Changes to a nanobody against a Corynebacterium HIT domain-containing protein

The nanobody covers a surface of loops and neighbouring helices on its target, a HIT domain-containing protein from Corynebacterium. This surface mixes nonpolar side chains with a lysine and many acidic residues.

Target sequence: MASVFSKIINGELPARFVYRDETCVAFLSIEPLRYGHTLVVPIEEVDKWTDLDPQTWAHLNEVALEIGGAIKTAFNTPRTGYIIAGFDVPHTHIHLFPTEKMEEYDFAKAFDADNTDDAAMDEAAARIRQHLGCNEEGFREED

Starting nanobody: EVQLVESGGGLVQAGGSLRLSCVASGITKLRLAHAWYRQPPGNERDWVATIVGKWTNYADSVKGRFTVSRDNAKNTLYLQMNSLEPEDTATYYCWDDRHNIWGQGTLVTVSS

Predicted complex (target, then binder):
């Protein structure tokens, strides 16, 4: 059975994409720690990041670096948080979120999916896309 | 362990209504994507409805009659089934996409 992230990647489930290439996608978490919380996900369904092909791992982190910079700028926070946990969804994903204090590193305090503001989520995605030069599907527009 | 337990099935007359519940245990809260499936007697499981956050979608055969919803405080997924028809007779299963787990099922029988 495909993971929920594979279903998002293949279009069975909705997401707010901010980046997409041949190797990975990035889309907003619907349970954000803060608005702008983004997941970077390899298209290949590999559970544990330690089992990824090294070239895929390197590429994910090149993308995460660029998106992390975009998040910091778009949300004007002193830091972008970076977490790999992986206990819930058996598909590697890097959490990137705008942050200004250690207390925000707590998944128990994340918004519930039912309680997010759709306009704020849409605006967060649009800001990140604008900084990356990507369209609503996550593709770079210069291509 | 993480388990899903359906309830609310039973015998109902055509045109009637039932509300199915699916309670998750061993999970701190229901998350991301959940679905209802049904298995008519002697047939394969068919998709019924999906909920992802606030987004919902339905199989054409139940659209307008069934409503999926979630109560995160009770860690419970619901399926409200209205205007039931004999063709809705099936064992109904809840599915948690995030954890890739099924419930045990609850039988709904719709008599004419």
């Amino acid at each position: 059975m495909a993971s929920v992230f594979s279903k998002i990647i293949n279009g069975e489930l909705p997401a707010r994409f901010v980046y997409r290439d041949e190797t990975c996608v990035a889309f907003l978490s619907i349970e954000p720690l803060r608005y702008g919380h983004t997941l970077v996900v390899p298209i290949e369904e590999v559970d544990k990041w330690t089992d990824l092909d090294p070239q895929t791992w390197a590429h994910l982190n090149e993308v995460a670096l660029e998106i992390g910079g975009a998040i910091k700028t778009a949300f004007n926070t002193p830091r972008t948080g970076y977490i790999i946990a992986g206990f819930d969804v058996p598909h590697t994903h890097i959490h990137l979120f705008p942050t200004e204090k250690m207390e925000e590193y707590d998944f128990a305090k994340a918004f519930d999916a039912d309680n997010t503001d759709d306009a704020a989520m849409d605006e967060a995605a649009a800001r990140i896309r604008q900084h990356l030069g990507c369209n609503e599907e996550g593709f770079r527009e210069e291509d | 362990e993480v388990q899903l337990v359906e309830s609310g099935g039973g015998l109902v007359q055509a045109g009637g209504s039932l509300r199915l519940s699916c309670v998750a245990s061993g999970i701190t809260k229901l998350r991301l994507a959940h679905a209802w499936y049904r298995q008519p007697p002697g047939n394969e499981r068919d998709w019924v409805a999906t909920i992802v956050g606030k987004w919902t979608n339905y199989a054409d055969s139940v659209k307008g009659r069934f409503t999926v919803s979630r109560d995160n405080a009770k860690n419970t997924l619901y399926l409200q089934m209205n205007s039931l028809e004999p063709e809705d007779t099936a064992t109904y299963y809840c599915w948690d996409d995030r954890h890739n787990i099924w419930g045990q099922g609850t039988l709904v029988t719709v008599s004419s």

Numbering is sequential along each chain and follows no antibody scheme. At the start, binder Leu32 rests on target Ile30, binder Val52 on target Leu13, and binder Trp55 on target Leu13 and Pro14. The binder's Lys29, Arg31, Lys54, Arg70 and Arg98 form salt bridges with acidic target residues, while its Asp97 pairs with target Lys7.

Every structure and outcome here comes from computation, and none has been measured. Each mutant is built from the best nanobody so far, called the incumbent, and compared with it. All changes are in the binder.

1. Arginine in place of Lys54, in CDR2, is predicted to be harmful. The lysine lies against target Asp114, hydrogen-bonds to the backbone of target Thr116 and forms a salt bridge with target Asp118. The mutant cannot be placed reliably on the target. Since the charge is preserved, the site may suit a compact amino group better than a broad guanidinium. Lys54 stays.

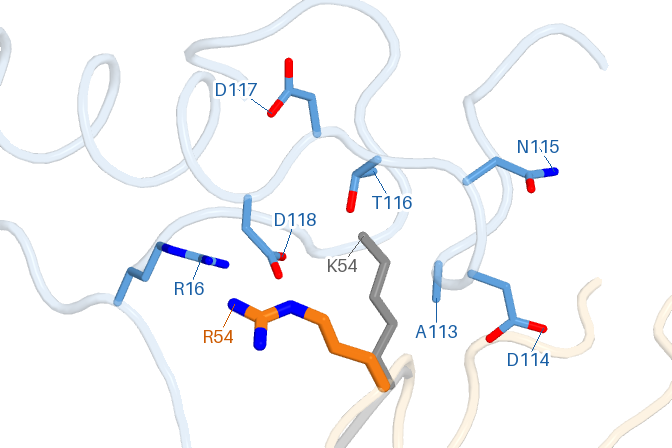
Arginine (orange) in place of Lys54 (gray) is laid onto the incumbent's pose, with target residues including Asp114, Thr116 and Asp118 in blue. Only one of the repeated predictions is pictured each time, with dashes for its possible hydrogen bonds; some don't hold up in repeat predictions, and the text doesn't count them.

2. With phenylalanine in place of Trp95 and threonine in place of Asp97, both in CDR3, the mutant ranks lower and is dropped. Trp95 covers target Met1, and Asp97 sits against target Val4 and Lys7, pairing with the lysine's charge. The new binding mode is uncertain. Either the smaller ring or the missing carboxylate could be responsible.

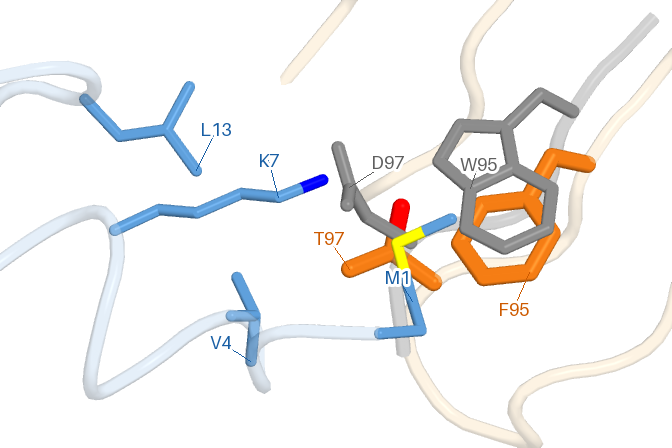
Phenylalanine in place of Trp95 and threonine in place of Asp97 appear with target Met1, Val4, Lys7 and Leu13.

3. Lysine in place of Arg98, in CDR3, lowers the predicted affinity. The arginine bridges to target Glu31 and Asp88 and lies along Asp88 and Val89. No dependable pose emerges for the mutant, but lysine is plausibly less able to span both acids. The incumbent keeps its arginine.

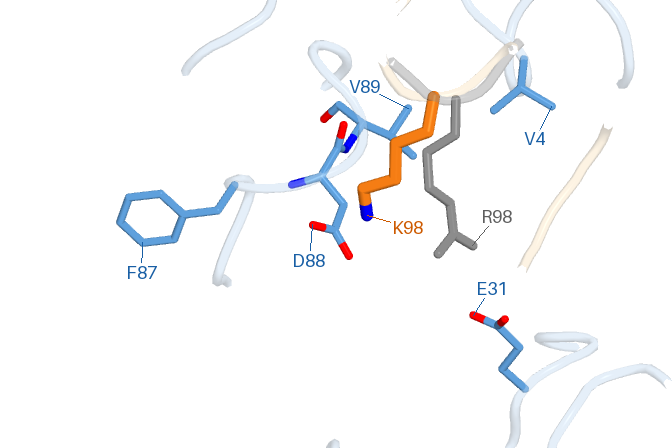
Lysine in place of Arg98 is overlaid on the incumbent's pose near target Glu31, Asp88 and Val89.

4. Threonine in place of Leu30 in CDR1, together with phenylalanine in place of Asn100 in CDR3, is predicted to destabilize the complex. Leu30 has no lasting contact with the target, and Asn100 only grazes target Met1, Ala2 and Pro90. These sparse contacts do not explain the result, and the mutant's position is unresolved. Neither change is kept.

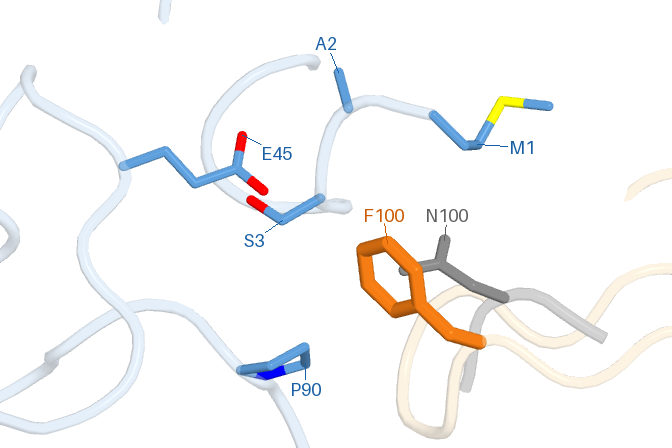
Phenylalanine in place of Asn100 is shown with target Met1, Ala2 and Pro90.

5. The mutant with isoleucine in place of Leu32 in CDR1 and glutamine in place of Thr50 in CDR2 ranks lower and is set aside. Leu32 meets target Ile30, while Thr50 just brushes target Leu13. Without a trustworthy pose, the cause is a guess: branching nearer the backbone may disturb the first contact, or a longer polar side chain may sit poorly at the second.

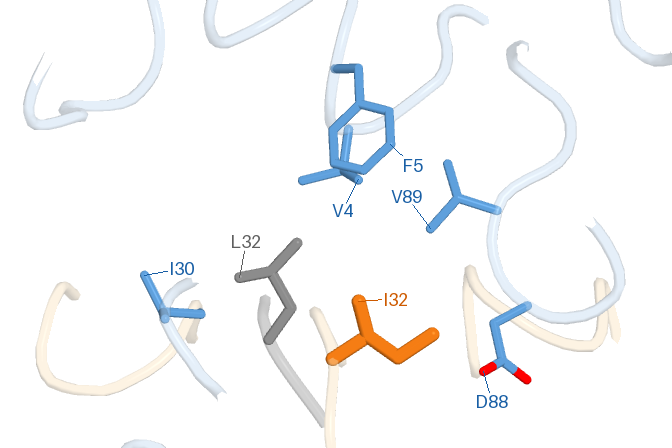
Isoleucine in place of Leu32 is drawn with target Val4, Ile30 and Val89.

6. Isoleucine in place of Leu32, now paired with asparagine in place of Asp97, is predicted to be harmful. Asparagine has aspartate's shape but cannot form its salt bridge with target Lys7. The mutant finds no clear binding mode, and because the isoleucine is never tested alone, the blame cannot be divided. The incumbent stands.

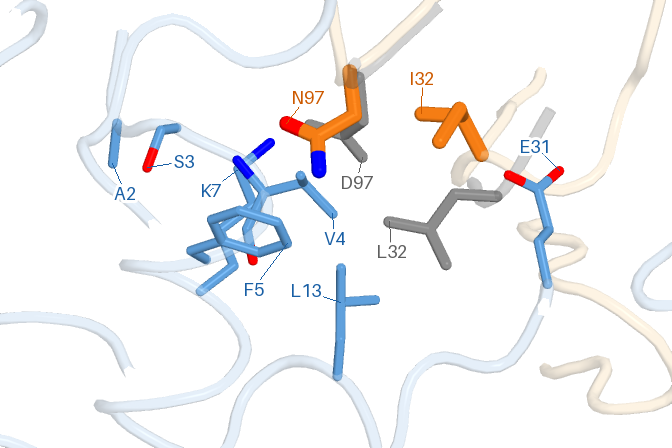
Asparagine in place of Asp97 and isoleucine in place of Leu32 are laid onto the incumbent's pose, with target Val4, Lys7 and Glu31.

7. For tyrosine in place of Asn100 alone, predicted affinity is lower, so the change is dropped. The asparagine only skims target Met1, Ala2 and Pro90. A large ring might have turned this into real packing, but the mutant has no reliable placement.

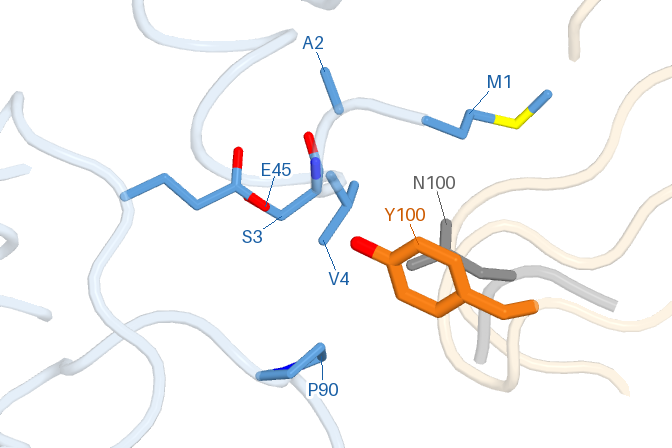
Tyrosine in place of Asn100 is shown beside target Met1, Ala2 and Pro90.

8. Aspartate in place of Asn100 ranks lower, again with an ill-defined complex. A similarly sized acid thus fails as the large ring does. Asparagine's faint target contacts explain neither result; it may instead help shape CDR3. The starting design remains the incumbent.

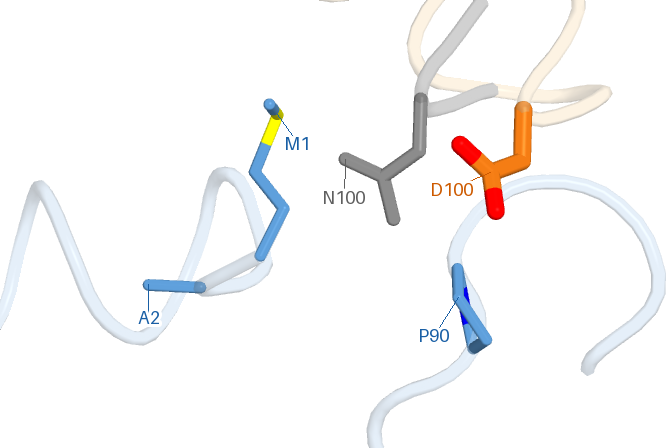
Aspartate in place of Asn100 appears with target Met1, Ala2 and Pro90.

9. Tyrosine in place of Val52, in CDR2, is predicted to stabilize the complex greatly. Valine reaches only target Leu13, whereas tyrosine spreads across target Val4, Ile8, Leu13, Pro14 and Ile30. The ring appears to fill a hydrophobic patch that valine is too short to cover. That seems to outweigh losing the hydrogen bond from binder Asn72 to target Asp114 and the salt bridge from binder Arg98 to target Glu31. This mutant becomes the incumbent.

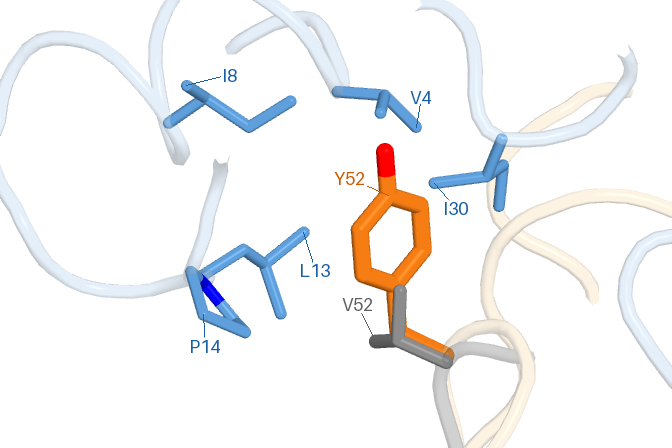
Tyrosine in place of Val52 is drawn with target Val4, Ile8, Leu13, Pro14 and Ile30.

10. Putting tyrosine in place of Trp55, in CDR2, lowers the predicted affinity. Either ring rests on target Leu13 and Pro14. Elsewhere, binder Asp97 gains a hydrogen bond to the backbone of target Val4, and binder Tyr52 loses touch with target Pro14. These small shifts give no clear explanation. The change is not adopted here.

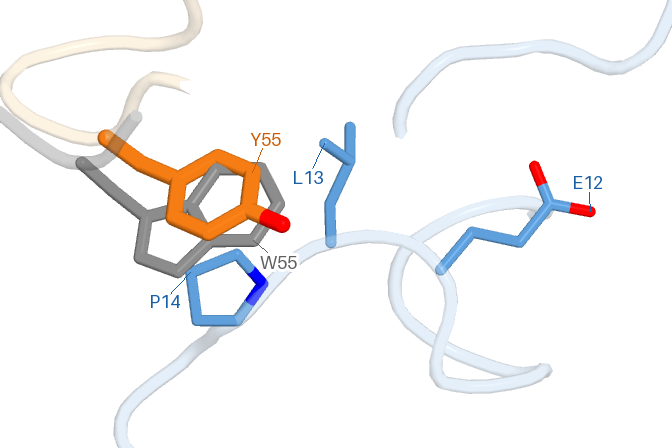
Tyrosine in place of Trp55 is shown with target Glu12, Leu13 and Pro14.

11. Aspartate in place of Arg31, in CDR1, is predicted to be harmful. Arginine forms salt bridges with target Glu31 and Asp88, while aspartate holds no steady contact, probably because it is short and shares their charge. Binder Lys29 picks up a salt bridge to target Glu31, and binder Leu32 settles on target Ile30 and Glu31, but this does not compensate. Arg31 stays.

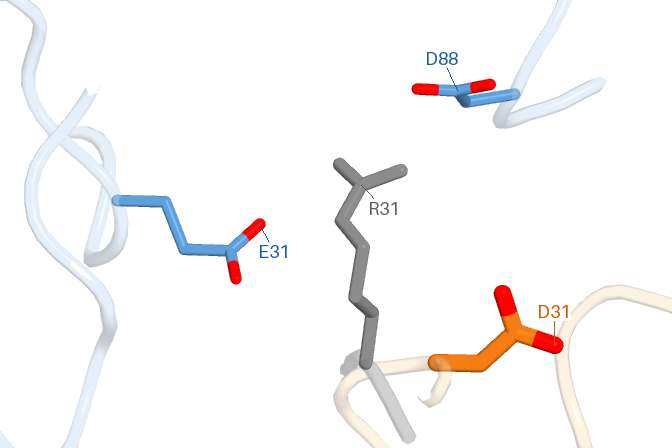
Aspartate in place of Arg31 appears with target Glu31 and Asp88.

12. With valine in place of Tyr52 and aspartate in place of Gly53, both in CDR2, the mutant ranks far lower and is discarded. The nanobody shifts to a different pose, where valine touches only target Pro14. Gly53 lightly contacts target Ile30, Ala113 and Asp114 in the incumbent, but the aspartate finds no lasting partner. Losing the ring probably matters, given mutant 9, and an acid near target Asp114 may add to the cost.

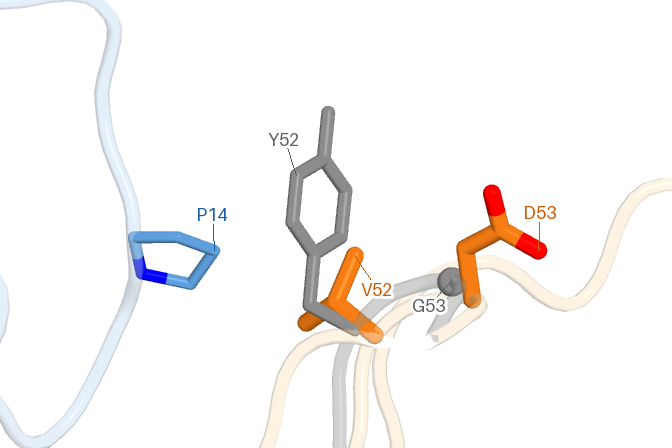
Valine in place of Tyr52 and aspartate in place of Gly53 are shown with target Pro14, the incumbent being laid onto the mutant's pose.

13. Tyrosine in place of His34 in CDR1 and leucine in place of Arg98 in CDR3 are together predicted to be helpful. Leucine gives up the salt bridge with target Asp88 but lies against both Asp88 and Val89, the latter a natural nonpolar partner. Binder Leu32 gains packing on target Ile30 and a hydrogen bond from its own backbone to target Glu31. Binder Asn72 recovers its bond to target Asp114, while binder Tyr52 loses target Ile8. Position 34 has no steady target contact before or after, yet it could support the loops, so the credit belongs to the pair. Both changes are carried forward.

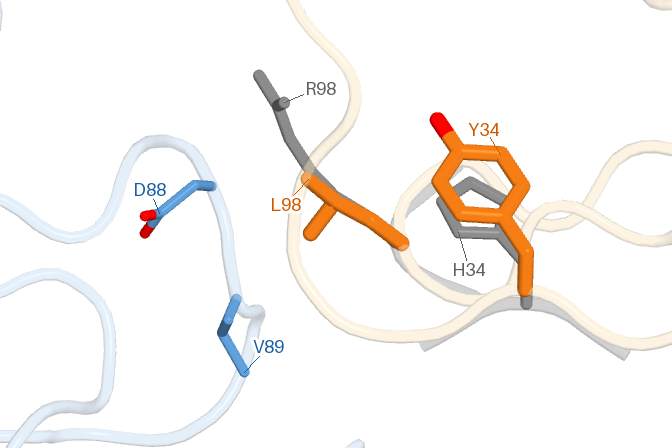
Leucine in place of Arg98 and tyrosine in place of His34 are drawn with target Asp88 and Val89.

14. Tyrosine in place of Trp55, tried on this incumbent, is predicted to be harmless, ranking about the same. The contacts with target Leu13 and Pro14 persist, so the smaller ring seems sufficient here. The contrast with mutant 10 suggests that its effect depends on the rest of the binder. With no gain, the incumbent is unchanged.

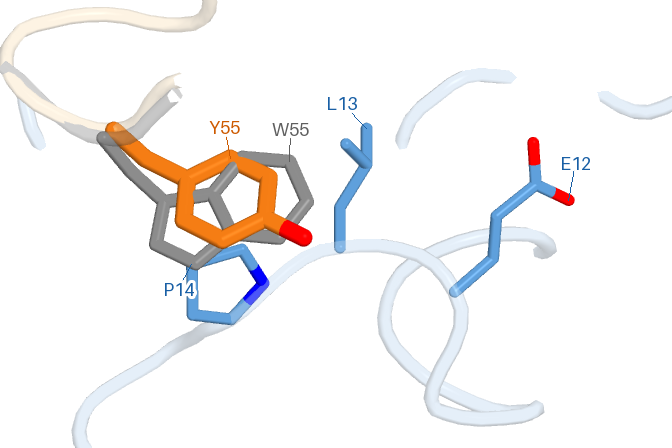
Tyrosine in place of Trp55 is seen beside target Glu12, Leu13 and Pro14.

15. When tyrosine in place of Trp55 is joined by glutamate in place of Asp97, predicted affinity is far lower. The tyrosine keeps its usual contacts and is neutral alone, which points to the glutamate. That residue retains the salt bridge with target Lys7 and adds packing on target Val4 and Lys7, but the backbone of binder Leu32 loses its hydrogen bond to target Glu31. The extra methylene may push the loops out of register. The mutant is dropped.

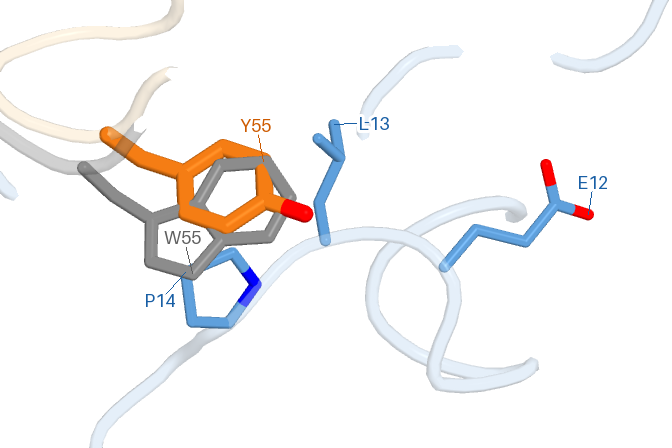
Tyrosine in place of Trp55, one of this mutant's changes, appears with target Glu12, Leu13 and Pro14.

16. Phenylalanine in place of Leu32 with glutamate in place of Tyr52 is predicted to destabilize the complex severely. Position 32 leaves target Ile30 and Glu31, along with its backbone hydrogen bond, for target Val4 and Val89. Glutamate at 52 touches only target Ile30, and its charge probably suits the hydrophobic patch poorly. Binder Arg31, Ala33 and Asp97 gain some packing, while binder Leu98 slips off target Asp88. Either change could drive the loss, and neither is kept.

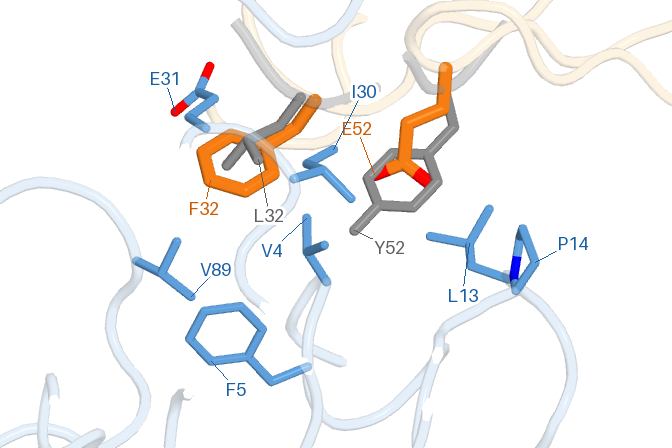
Glutamate in place of Tyr52 and phenylalanine in place of Leu32 are shown with target Val4, Leu13, Ile30, Glu31 and Val89.

17. The mutant with leucine in place of Ala33, in CDR1, and tyrosine in place of Trp55 ranks higher. Alanine makes no consistent contact, whereas leucine reaches target Lys7 and Leu13. Tyr55 stays on target Leu13 and Pro14, binder Arg70 gains packing on target Asp114, and binder Tyr52 loses target Pro14. Because the tyrosine alone is neutral in mutant 14, the leucine probably supplies the gain by burying more nonpolar surface. Both changes enter the incumbent.

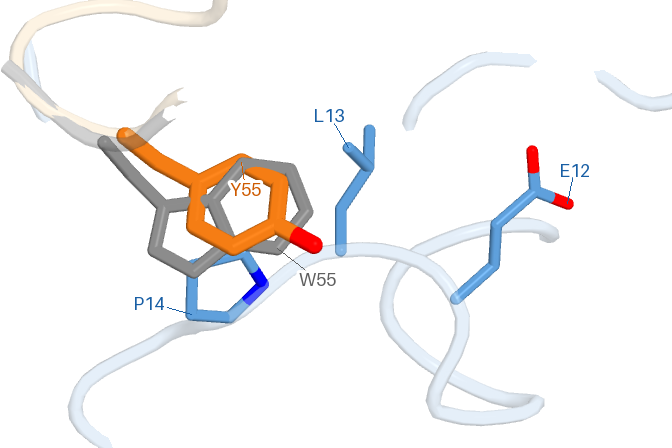
Tyrosine in place of Trp55 is drawn in this mutant with target Glu12, Leu13 and Pro14.

18. Lysine in place of Tyr55 and tryptophan in place of Leu98 are predicted to be very harmful in combination, and no credible pose results. Lysine removes the ring covering target Leu13 and Pro14, and tryptophan may be too bulky for leucine's spot on target Asp88 and Val89. The effects cannot be separated, and the incumbent holds.

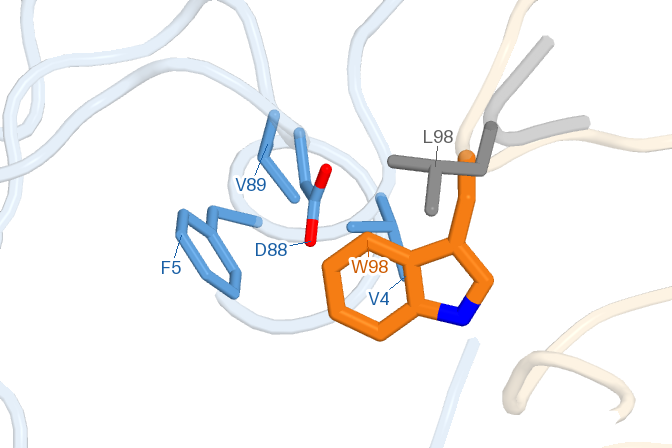
Tryptophan in place of Leu98 is shown with target Val4, Phe5, Asp88 and Val89.

The best design overall is mutant 17, which ranks far higher than the start and has a confidently predicted interface. It differs from the starting nanobody by Leu33, Tyr34, Tyr52, Tyr55 and Leu98.

Final nanobody: EVQLVESGGGLVQAGGSLRLSCVASGITKLRLLYAWYRQPPGNERDWVATIYGKYTNYADSVKGRFTVSRDNAKNTLYLQMNSLEPEDTATYYCWDDLHNIWGQGTLVTVSS

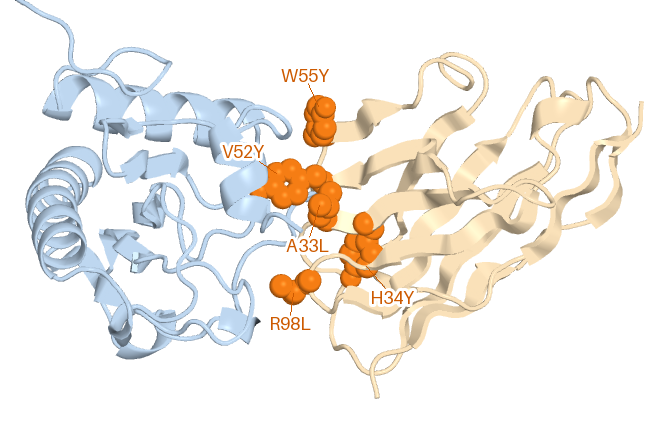
The whole final complex is shown with the target in pale blue, the binder in pale orange and the side chains that differ from the start as orange spheres.

The predictions favor a binder that covers the target's hydrophobic patch of Val4, Ile8, Leu13, Pro14 and Ile30. Tyrosine at binder position 52 gives the clearest gain, supported by leucines at 32 and 33 and an aromatic ring at 55, either tryptophan or, in a suitable background, tyrosine. Leucine at 98, against target Asp88 and Val89, is favored in company with binder Tyr34.

Around this core, the predictions favor complementary charges of the proper shape: binder Arg31 for target Glu31 and Asp88, binder Lys54 for target Asp118, and the short binder Asp97 for target Lys7. The best design also keeps the backbone hydrogen bond from binder Leu32 to target Glu31. Binder Lys29 engages target Ala110 and Asp112, and binder Arg70 and Asn72 engage target Asp114, although no mutant tests these positions.

The predictions disfavor an acid at binder position 31, seemingly conservative swaps such as arginine at 54, glutamate at 97 or lysine at 98, and the replacements tried for Asn100. On the weaker evidence of paired changes, they also argue against charged side chains at 52, 53 or 55, isoleucine at 32, and large rings at 32 or 98.